Client: What is the target, and where does the binder sit?

Consultant: It is a head-tail adaptor protein from Novosphingobium. The binder, a nanobody, sits on a patch of strands and neighbouring loops. All structures and outcomes here are computed predictions, with nothing measured in a lab.

Client: The target sequence is MRGAGARDHSISFHHVVTAENSMGEPVDDASYPLICKEWARVIFGRGSERRAAAIEGSDQPATFIVLANAKTRSISVGDVIVFDDAHWDIQNKSPLDRAEIEFTAVRRAA

The starting nanobody is QVQLVESGGGLVQAEGSLRLSCLVSGDYSSAFEMGWYRQAPGKQREFVARIDYRGNIKYADSVRGRFTISKDNSKKTLYLQMGSLQPEDTAVYYCRLSSDGSYWGQGTQVTVSS

This is the structural model for those sequences.
């Protein structure tokens, strides 16, 4: 019931693109093209359900809620969020309702 | 938006050591991967070492065990510690940062004499 319902944080979504030869070695450096920038509501996880979902225990989980549009619908697990001077690995994507999409993501402890 | 400046190159005798530095100016927070490449005269630029935002490190086979890549995020600096240097390591060494695209430094000359 707090006033933290607004999407008031700017975040960016990036693909992870790699190419490998037949031996599994990268043949080019990875690239991380921008998918889009979005305004998000950010919820940092500290609950028991969130701790259970954060299996490694050293990662910090967060939930990112953005408007649904053609670009955000194209984002999937394996893509990365840049927010708060950190990289957040997307772990799950689910519709919150018709208008919004919820992403859960983790960052490694510094 | 992002500029890279290498330093630490020079002339060193075989079996010697050098430490290269790469100072990043601009938006460091978008860096997904940083690495070192080198180019000897008349050859194509080749991969040396890289480290990604998760801390995963990869080395070219020719330098594994002799070179160490590291970074210091507070100083926005990438390092390459080079040991057991051989004349075949002579090249211009370039720092690379990967984010939306690739950014390259101007290079620093490393010359290993026998």
């Amino acid at each position: 019931m707090r006033g933290a319902g607004a999407r008031d944080h700017s975040i960016s979504f990036h693909h992870v693109v790699t190419a490998e030869n037949s031996m599994g070695e990268p043949v080019d450096d990875a690239s991380y093209p921008l998918i889009c920038k979005e305004w998000a509501r950010v919820i940092f996880g500290r609950g028991s359900e969130r701790r259970a979902a954060a299996i490694e225990g050293s990662d910090q989980p967060a939930t990112f809620i953005v408007l649904a549009n053609a670009k955000t619908r194209s984002i999937s697990v394996g893509d990365v969020i840049v927010f708060d001077d950190a990289h957040w690995d997307i772990q799950n994507k689910s519709p919150l309702d018709r208008a919004e999409i919820e992403f859960t993501a983790v960052r490694r402890a510094a | 938006q992002v500029q890279l400046v290498e330093s630490g190159g020079g002339l060193v005798q075989a079996e010697g050591s050098l430490r290269l530095s790469c100072l990043v100016s601009g938006d460091y927070s978008s860096a997904f991967e940083m690495g070192w490449y080198r180019q000897a005269p008349g050859k194509q630029r080749e991969f040396v070492a890289r480290i990604d935002y998760r801390g995963n490190i990869k080395y070219a086979d020719s330098v594994r065990g002799r070179f160490t890549i590291s970074k210091d995020n507070s100083k926005k600096t990438l390092y390459l510690q080079m040991g057991s240097l051989q004349p075949e390591d002579t090249a211009v060494y370039y720092c690379r940062l990967s984010s939306d695209g690739s950014y390259w430094g101007q290079g620093t000359q490393v010359t290993v004499s026998s």

Numbering each chain sequentially, without an antibody scheme, what touches what?

Consultant: In CDR1, Phe32 rests against target His14, Tyr32, Val80, Val82 and His87. In CDR2, Tyr53 lies against target Val80 and His87 and hydrogen-bonds to target Asp89, which also forms a salt bridge with binder Arg54.

Client: The first step changes binder Phe32 to Leu and Tyr53 to Leu. What happens?

Consultant: The variant is predicted to bind far worse. It has no reliable placement, so its contacts are unknown. Leucine stays hydrophobic, but may be a poor replacement for broad aromatic faces, and it cannot supply the hydroxyl for target Asp89.

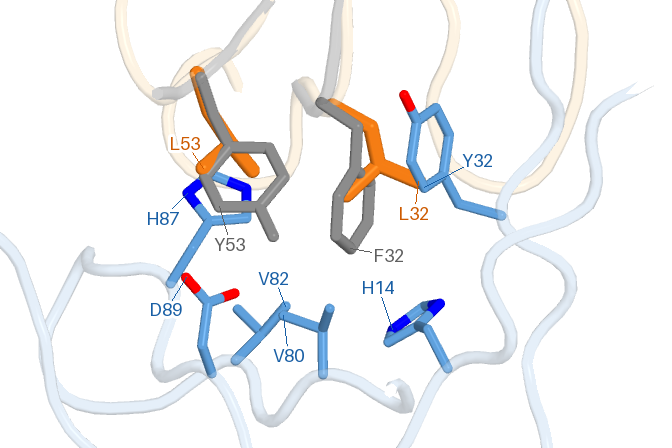
Phe32 to Leu and Tyr53 to Leu, overlaid on the starting pose near target Tyr32, His87 and Asp89, with old side chains gray, new ones orange and target residues blue. These views use one predicted model apiece and draw its polar contacts as dashes; some don't hold up in repeat predictions, and the text doesn't count them.

Client: What about Arg50 to Tyr in CDR2 with Asp100 to Leu in CDR3?

Consultant: That is expected to hurt greatly. Arg50 lies against target Pro26, while Asp100 only grazes target His14 and Tyr32. The variant's position is uncertain, and those modest contacts do not explain so large a loss.

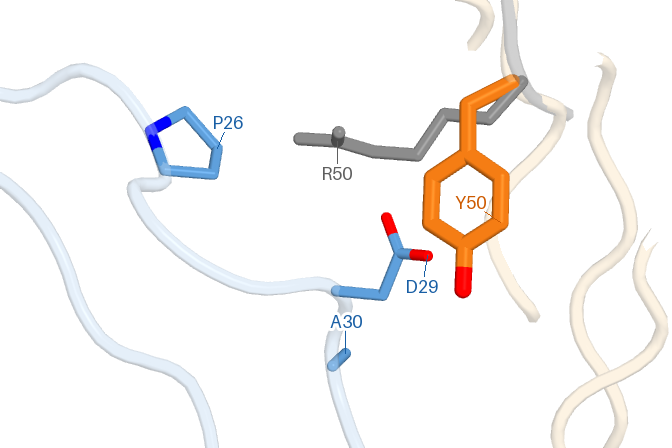
Arg50 to Tyr, overlaid on the starting pose near target Pro26, Asp29 and Ala30.

Client: And Tyr53 to Thr with Arg54 to Lys?

Consultant: This pair is predicted to bind much worse, with no dependable pose. Both original residues engage target Asp89. Threonine is probably too short to reach it, and lysine keeps the charge but lacks arginine's forked hydrogen-bonding group.

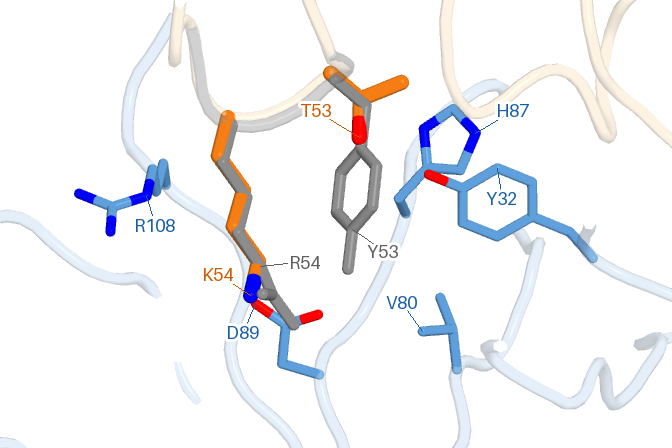
Tyr53 to Thr and Arg54 to Lys, overlaid on the starting pose near target His87, Asp89 and Arg108.

Client: How does Phe32 to Leu fare with Ser99 to Phe in CDR3?

Consultant: It is expected to hurt badly, and the docking is unresolved. The ring on the target's hydrophobic patch goes, while a serine that just brushes target Tyr32 becomes bulky. Either could be responsible.

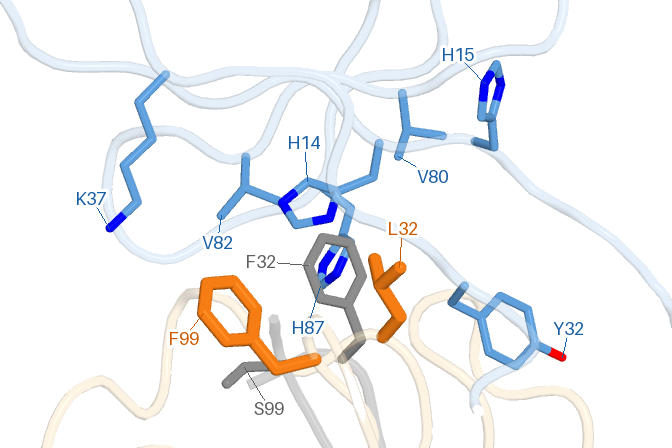
Phe32 to Leu and Ser99 to Phe, with target His14, Tyr32, Val80 and Val82.

Client: What of Ser29 to Asn in CDR1 and Arg96 to Ser in CDR3?

Consultant: The design is predicted to bind far worse than the start. Ser29 sits against target Asp85, and Arg96 skims target Asp29 and Ala30. Losing a positive charge near that Asp29 might matter, but no trustworthy pose is available to show it.

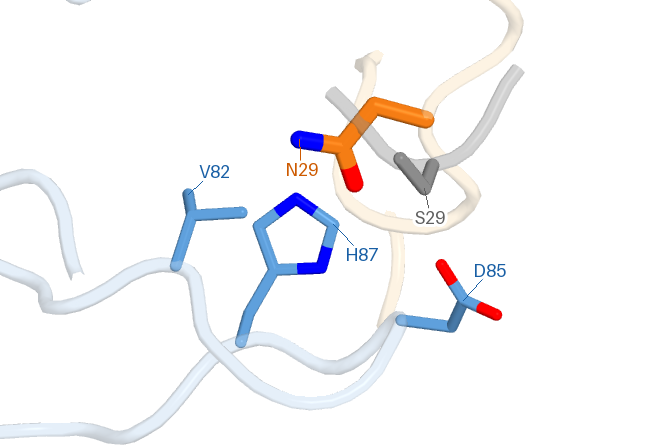
Ser29 to Asn, overlaid on the starting pose near target Val82, Asp85 and His87.

Client: Suppose the substitutions are Phe32 to His and Tyr53 to Leu.

Consultant: They are expected to hurt, and the placement is unclear. Histidine keeps a ring but brings polarity toward the target's valines, and leucine cannot bond to target Asp89. The loss is smaller than with leucine at both positions, hinting that a flat ring suits position 32.

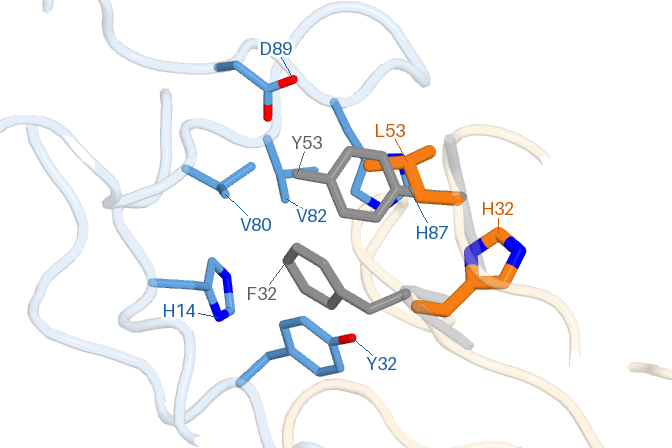
Phe32 to His and Tyr53 to Leu, overlaid on the starting pose near target Val80, Val82 and Asp89.

Client: What comes of Ala31 to His in CDR1 with Arg96 to Lys?

Consultant: That version is predicted to bind much worse, so the start remains the current lead. Ala31 hydrogen-bonds through its backbone to target His87, where a larger residue might crowd the fit. Lysine preserves the charge near target Asp29 but changes its geometry. Without a credible pose, the cause stays open.

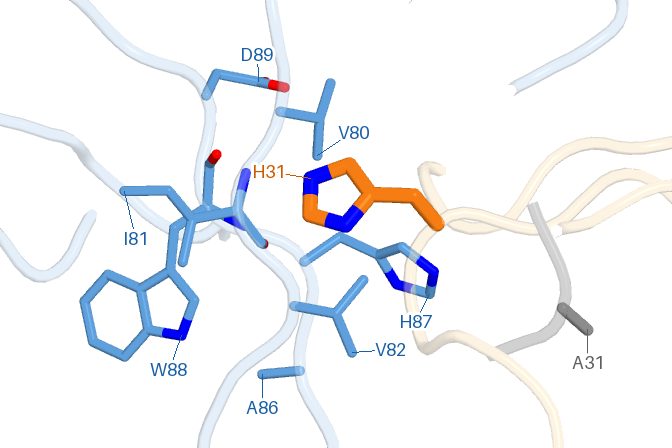
Ala31 to His, overlaid on the starting pose near target Val80, Val82 and His87.

Client: And Ala31 to Pro with Glu33 to Asp, both in CDR1?

Consultant: These are expected to help, and both enter the current lead. Pro31 gives up the backbone hydrogen bond but nestles against target His14, Tyr32, Val80 and His87, while binder Phe32 withdraws from the first two. Glu33 hardly reaches the target, whereas the shorter Asp33 hydrogen-bonds to target Tyr32 and the Ala30 backbone, despite lying against the like-charged target Asp29.

Elsewhere, binder Ser30 gains a hydrogen bond to target His87, Arg50 meets target Asp29, Tyr53 meets target Tyr32, and Ser29 leaves target Asp85. Proline's compact ring may both fill the patch and stiffen the loop, though neither substitution can take sole credit.

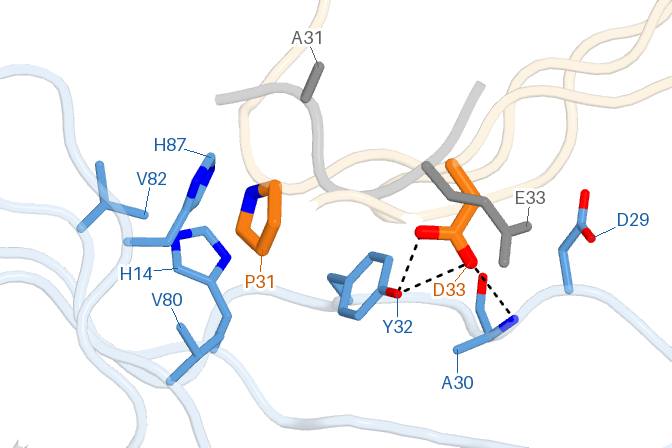
Ala31 to Pro and Glu33 to Asp, with target His14, Asp29, Tyr32, Val80 and His87.

Client: What about Ser30 to Asp in CDR1 with Ser98 to Gly in CDR3?

Consultant: The result is predicted to bind far better, and both are carried into the current lead. Asp30 keeps the hydrogen bond to target His87 and adds packing there; a carboxylate is a good partner for histidine. Gly98 loses serine's bond to the backbone of target Ala30, but binder Arg96 now bonds to the backbone of target Asp29 and Ala30.

Pro31 also reaches target Val82, while Arg50 leaves target Asp29. Removing a side chain may let CDR3 settle against the target loop, although the two effects cannot be separated.

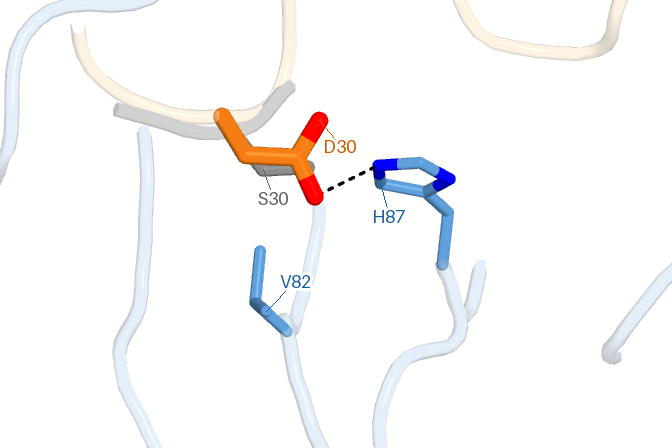
Ser30 to Asp, with target Val82 and His87.

Client: From there, how do Phe32 to Ile and Ser99 to Tyr do?

Consultant: They are expected to hurt severely, leaving no convincing pose. Phe32 now only grazes target Tyr32, but branched isoleucine could distort CDR1. Ser99 bonds backbone to backbone with that same tyrosine, a close approach that a large ring might obstruct.

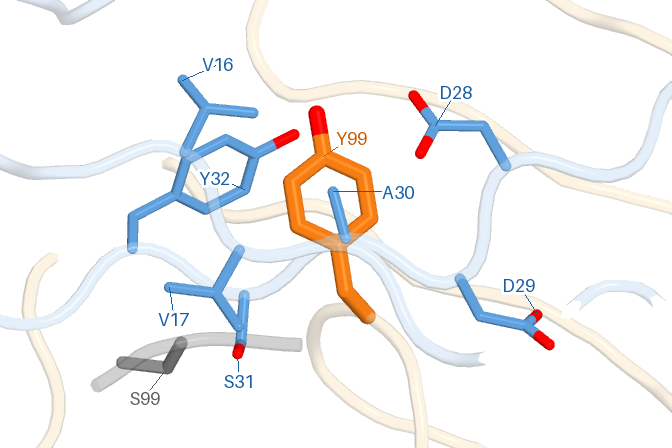
Ser99 to Tyr, overlaid on the current lead's pose near target Ala30, Ser31 and Tyr32.

Client: And Pro31 to Tyr with Gly98 to Pro?

Consultant: This variant is predicted to bind far worse, and cannot be placed reliably. Tyrosine may be too large for proline's seat among the target's valines and rings. Gly98 lightly touches target Ala30 through Tyr32, where proline would restrict a flexible backbone.

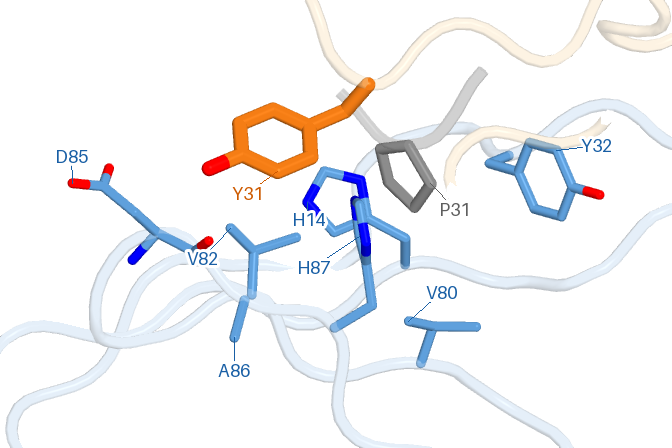
Pro31 to Tyr, overlaid on the current lead's pose near target His14, Tyr32, Val80, Val82 and His87.

Client: What follows from Arg54 to Glu with Gly101 to His in CDR3?

Consultant: That step is expected to hurt greatly. Arg54 pairs with target Asp89, though it is also near target Arg108. Glutamate might suit that arginine but would probably repel the aspartate. Histidine adds bulk where Gly101 skims target Ser31. The new arrangement is too uncertain to show which matters.

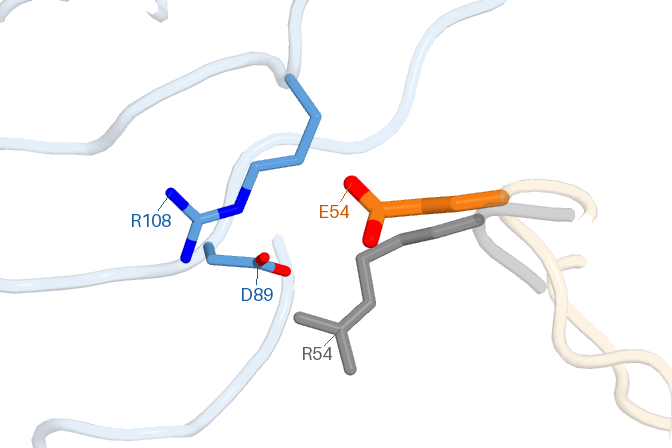
Arg54 to Glu, overlaid on the current lead's pose near target Asp89 and Arg108.

Client: How about Asp33 to Ser and Tyr53 to Arg?

Consultant: With those, the nanobody is predicted to bind much worse, and its pose is doubtful. Both original residues lie against target Tyr32. Serine may not reproduce aspartate's hydrogen bond to it, and arginine, though able to pair with target Asp89, may not replace the aromatic packing.

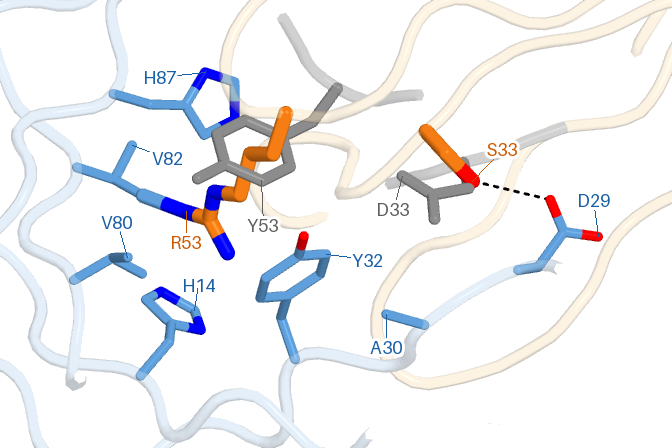
Tyr53 to Arg and Asp33 to Ser, with target Tyr32, Val80 and His87.

Client: And Asp33 to His with Gly98 to Pro?

Consultant: Together they are expected to hurt badly, with no clear docking. Histidine could disrupt the hydrogen bond to target Tyr32. Both variants containing Pro98 fare poorly, which suggests it misshapes CDR3, but neither isolates it.

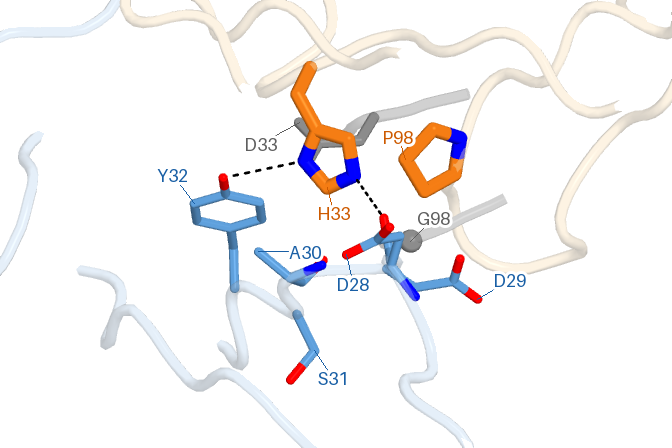
Asp33 to His and Gly98 to Pro, with target Asp28 through Tyr32.

Client: What happens with Phe32 to Ser and Arg96 to Gly?

Consultant: The design is predicted to bind far worse. Its contacts cannot be read with confidence, but glycine has no side chain to hold the backbone of target Asp29 and Ala30. Serine might also remove support that the phenylalanine gives CDR1.

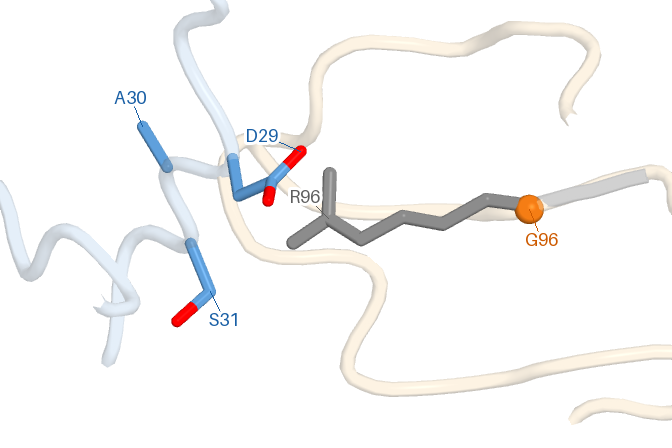
Arg96 to Gly, overlaid on the current lead's pose near target Asp29, Ala30 and Ser31.

Client: And Phe32 to Met with Arg96 to Lys?

Consultant: These are expected to hurt greatly too. Met32, like phenylalanine, only brushes target Tyr32. Lys96 forms a salt bridge with target Asp29 in place of arginine's backbone bonds, the pose shifts, and binder Asp30 loses its hold on target His87. Charge alone seems insufficient at 96, though methionine may share the blame.

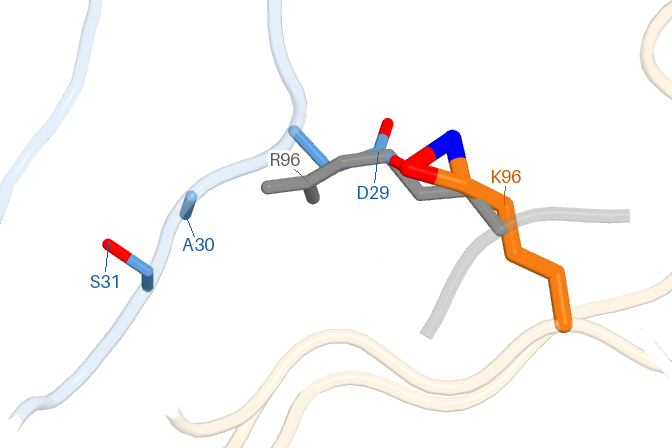
Arg96 to Lys, with target Asp29, Ala30 and Ser31.

Client: Which design is best overall?

Consultant: The one carrying Ser30 to Asp, Ala31 to Pro, Glu33 to Asp and Ser98 to Gly. It is predicted to bind far better than the start, with moderate confidence in its interface.

Its sequence is QVQLVESGGGLVQAEGSLRLSCLVSGDYSDPFDMGWYRQAPGKQREFVARIDYRGNIKYADSVRGRFTISKDNSKKTLYLQMGSLQPEDTAVYYCRLGSDGSYWGQGTQVTVSS

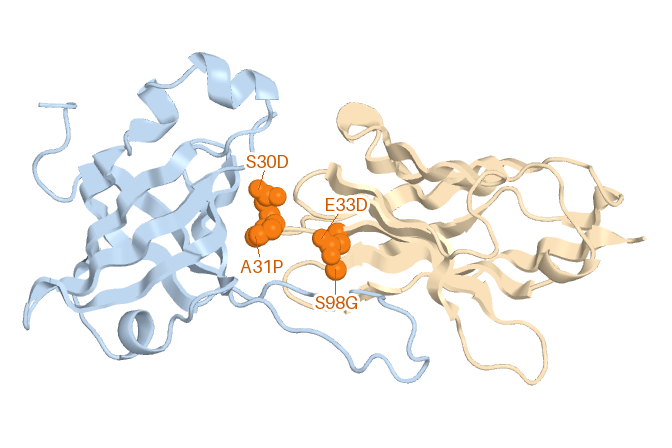
The whole final complex, with the target pale blue, the binder pale orange and side chains that differ from the start as orange spheres.

Client: What does this target want from a binder?

Consultant: The predictions favor a compact nonpolar residue, proline, at binder position 31, against target His14, Tyr32, Val80, Val82 and His87. Beside it they favor short hydrogen-bond acceptors, Asp30 for target His87 and Asp33 for target Tyr32. In CDR2, Tyr53 supplies aromatic packing and joins the positive Arg54 in holding target Asp89.

Along the target loop, they favor arginine at 96 to grip the backbone, with small residues nearby: Gly98, and Ser99 for its backbone bond to target Tyr32. Framework Tyr37 adds a hydrogen bond to target Asp29.

They disfavor bulky rings at 31 or 99, proline at 98, charge reversal at 54, and replacing Tyr53, Arg96 or even the lightly contacting Phe32. Because the substitutions come in pairs, each preference for a single position remains an inference.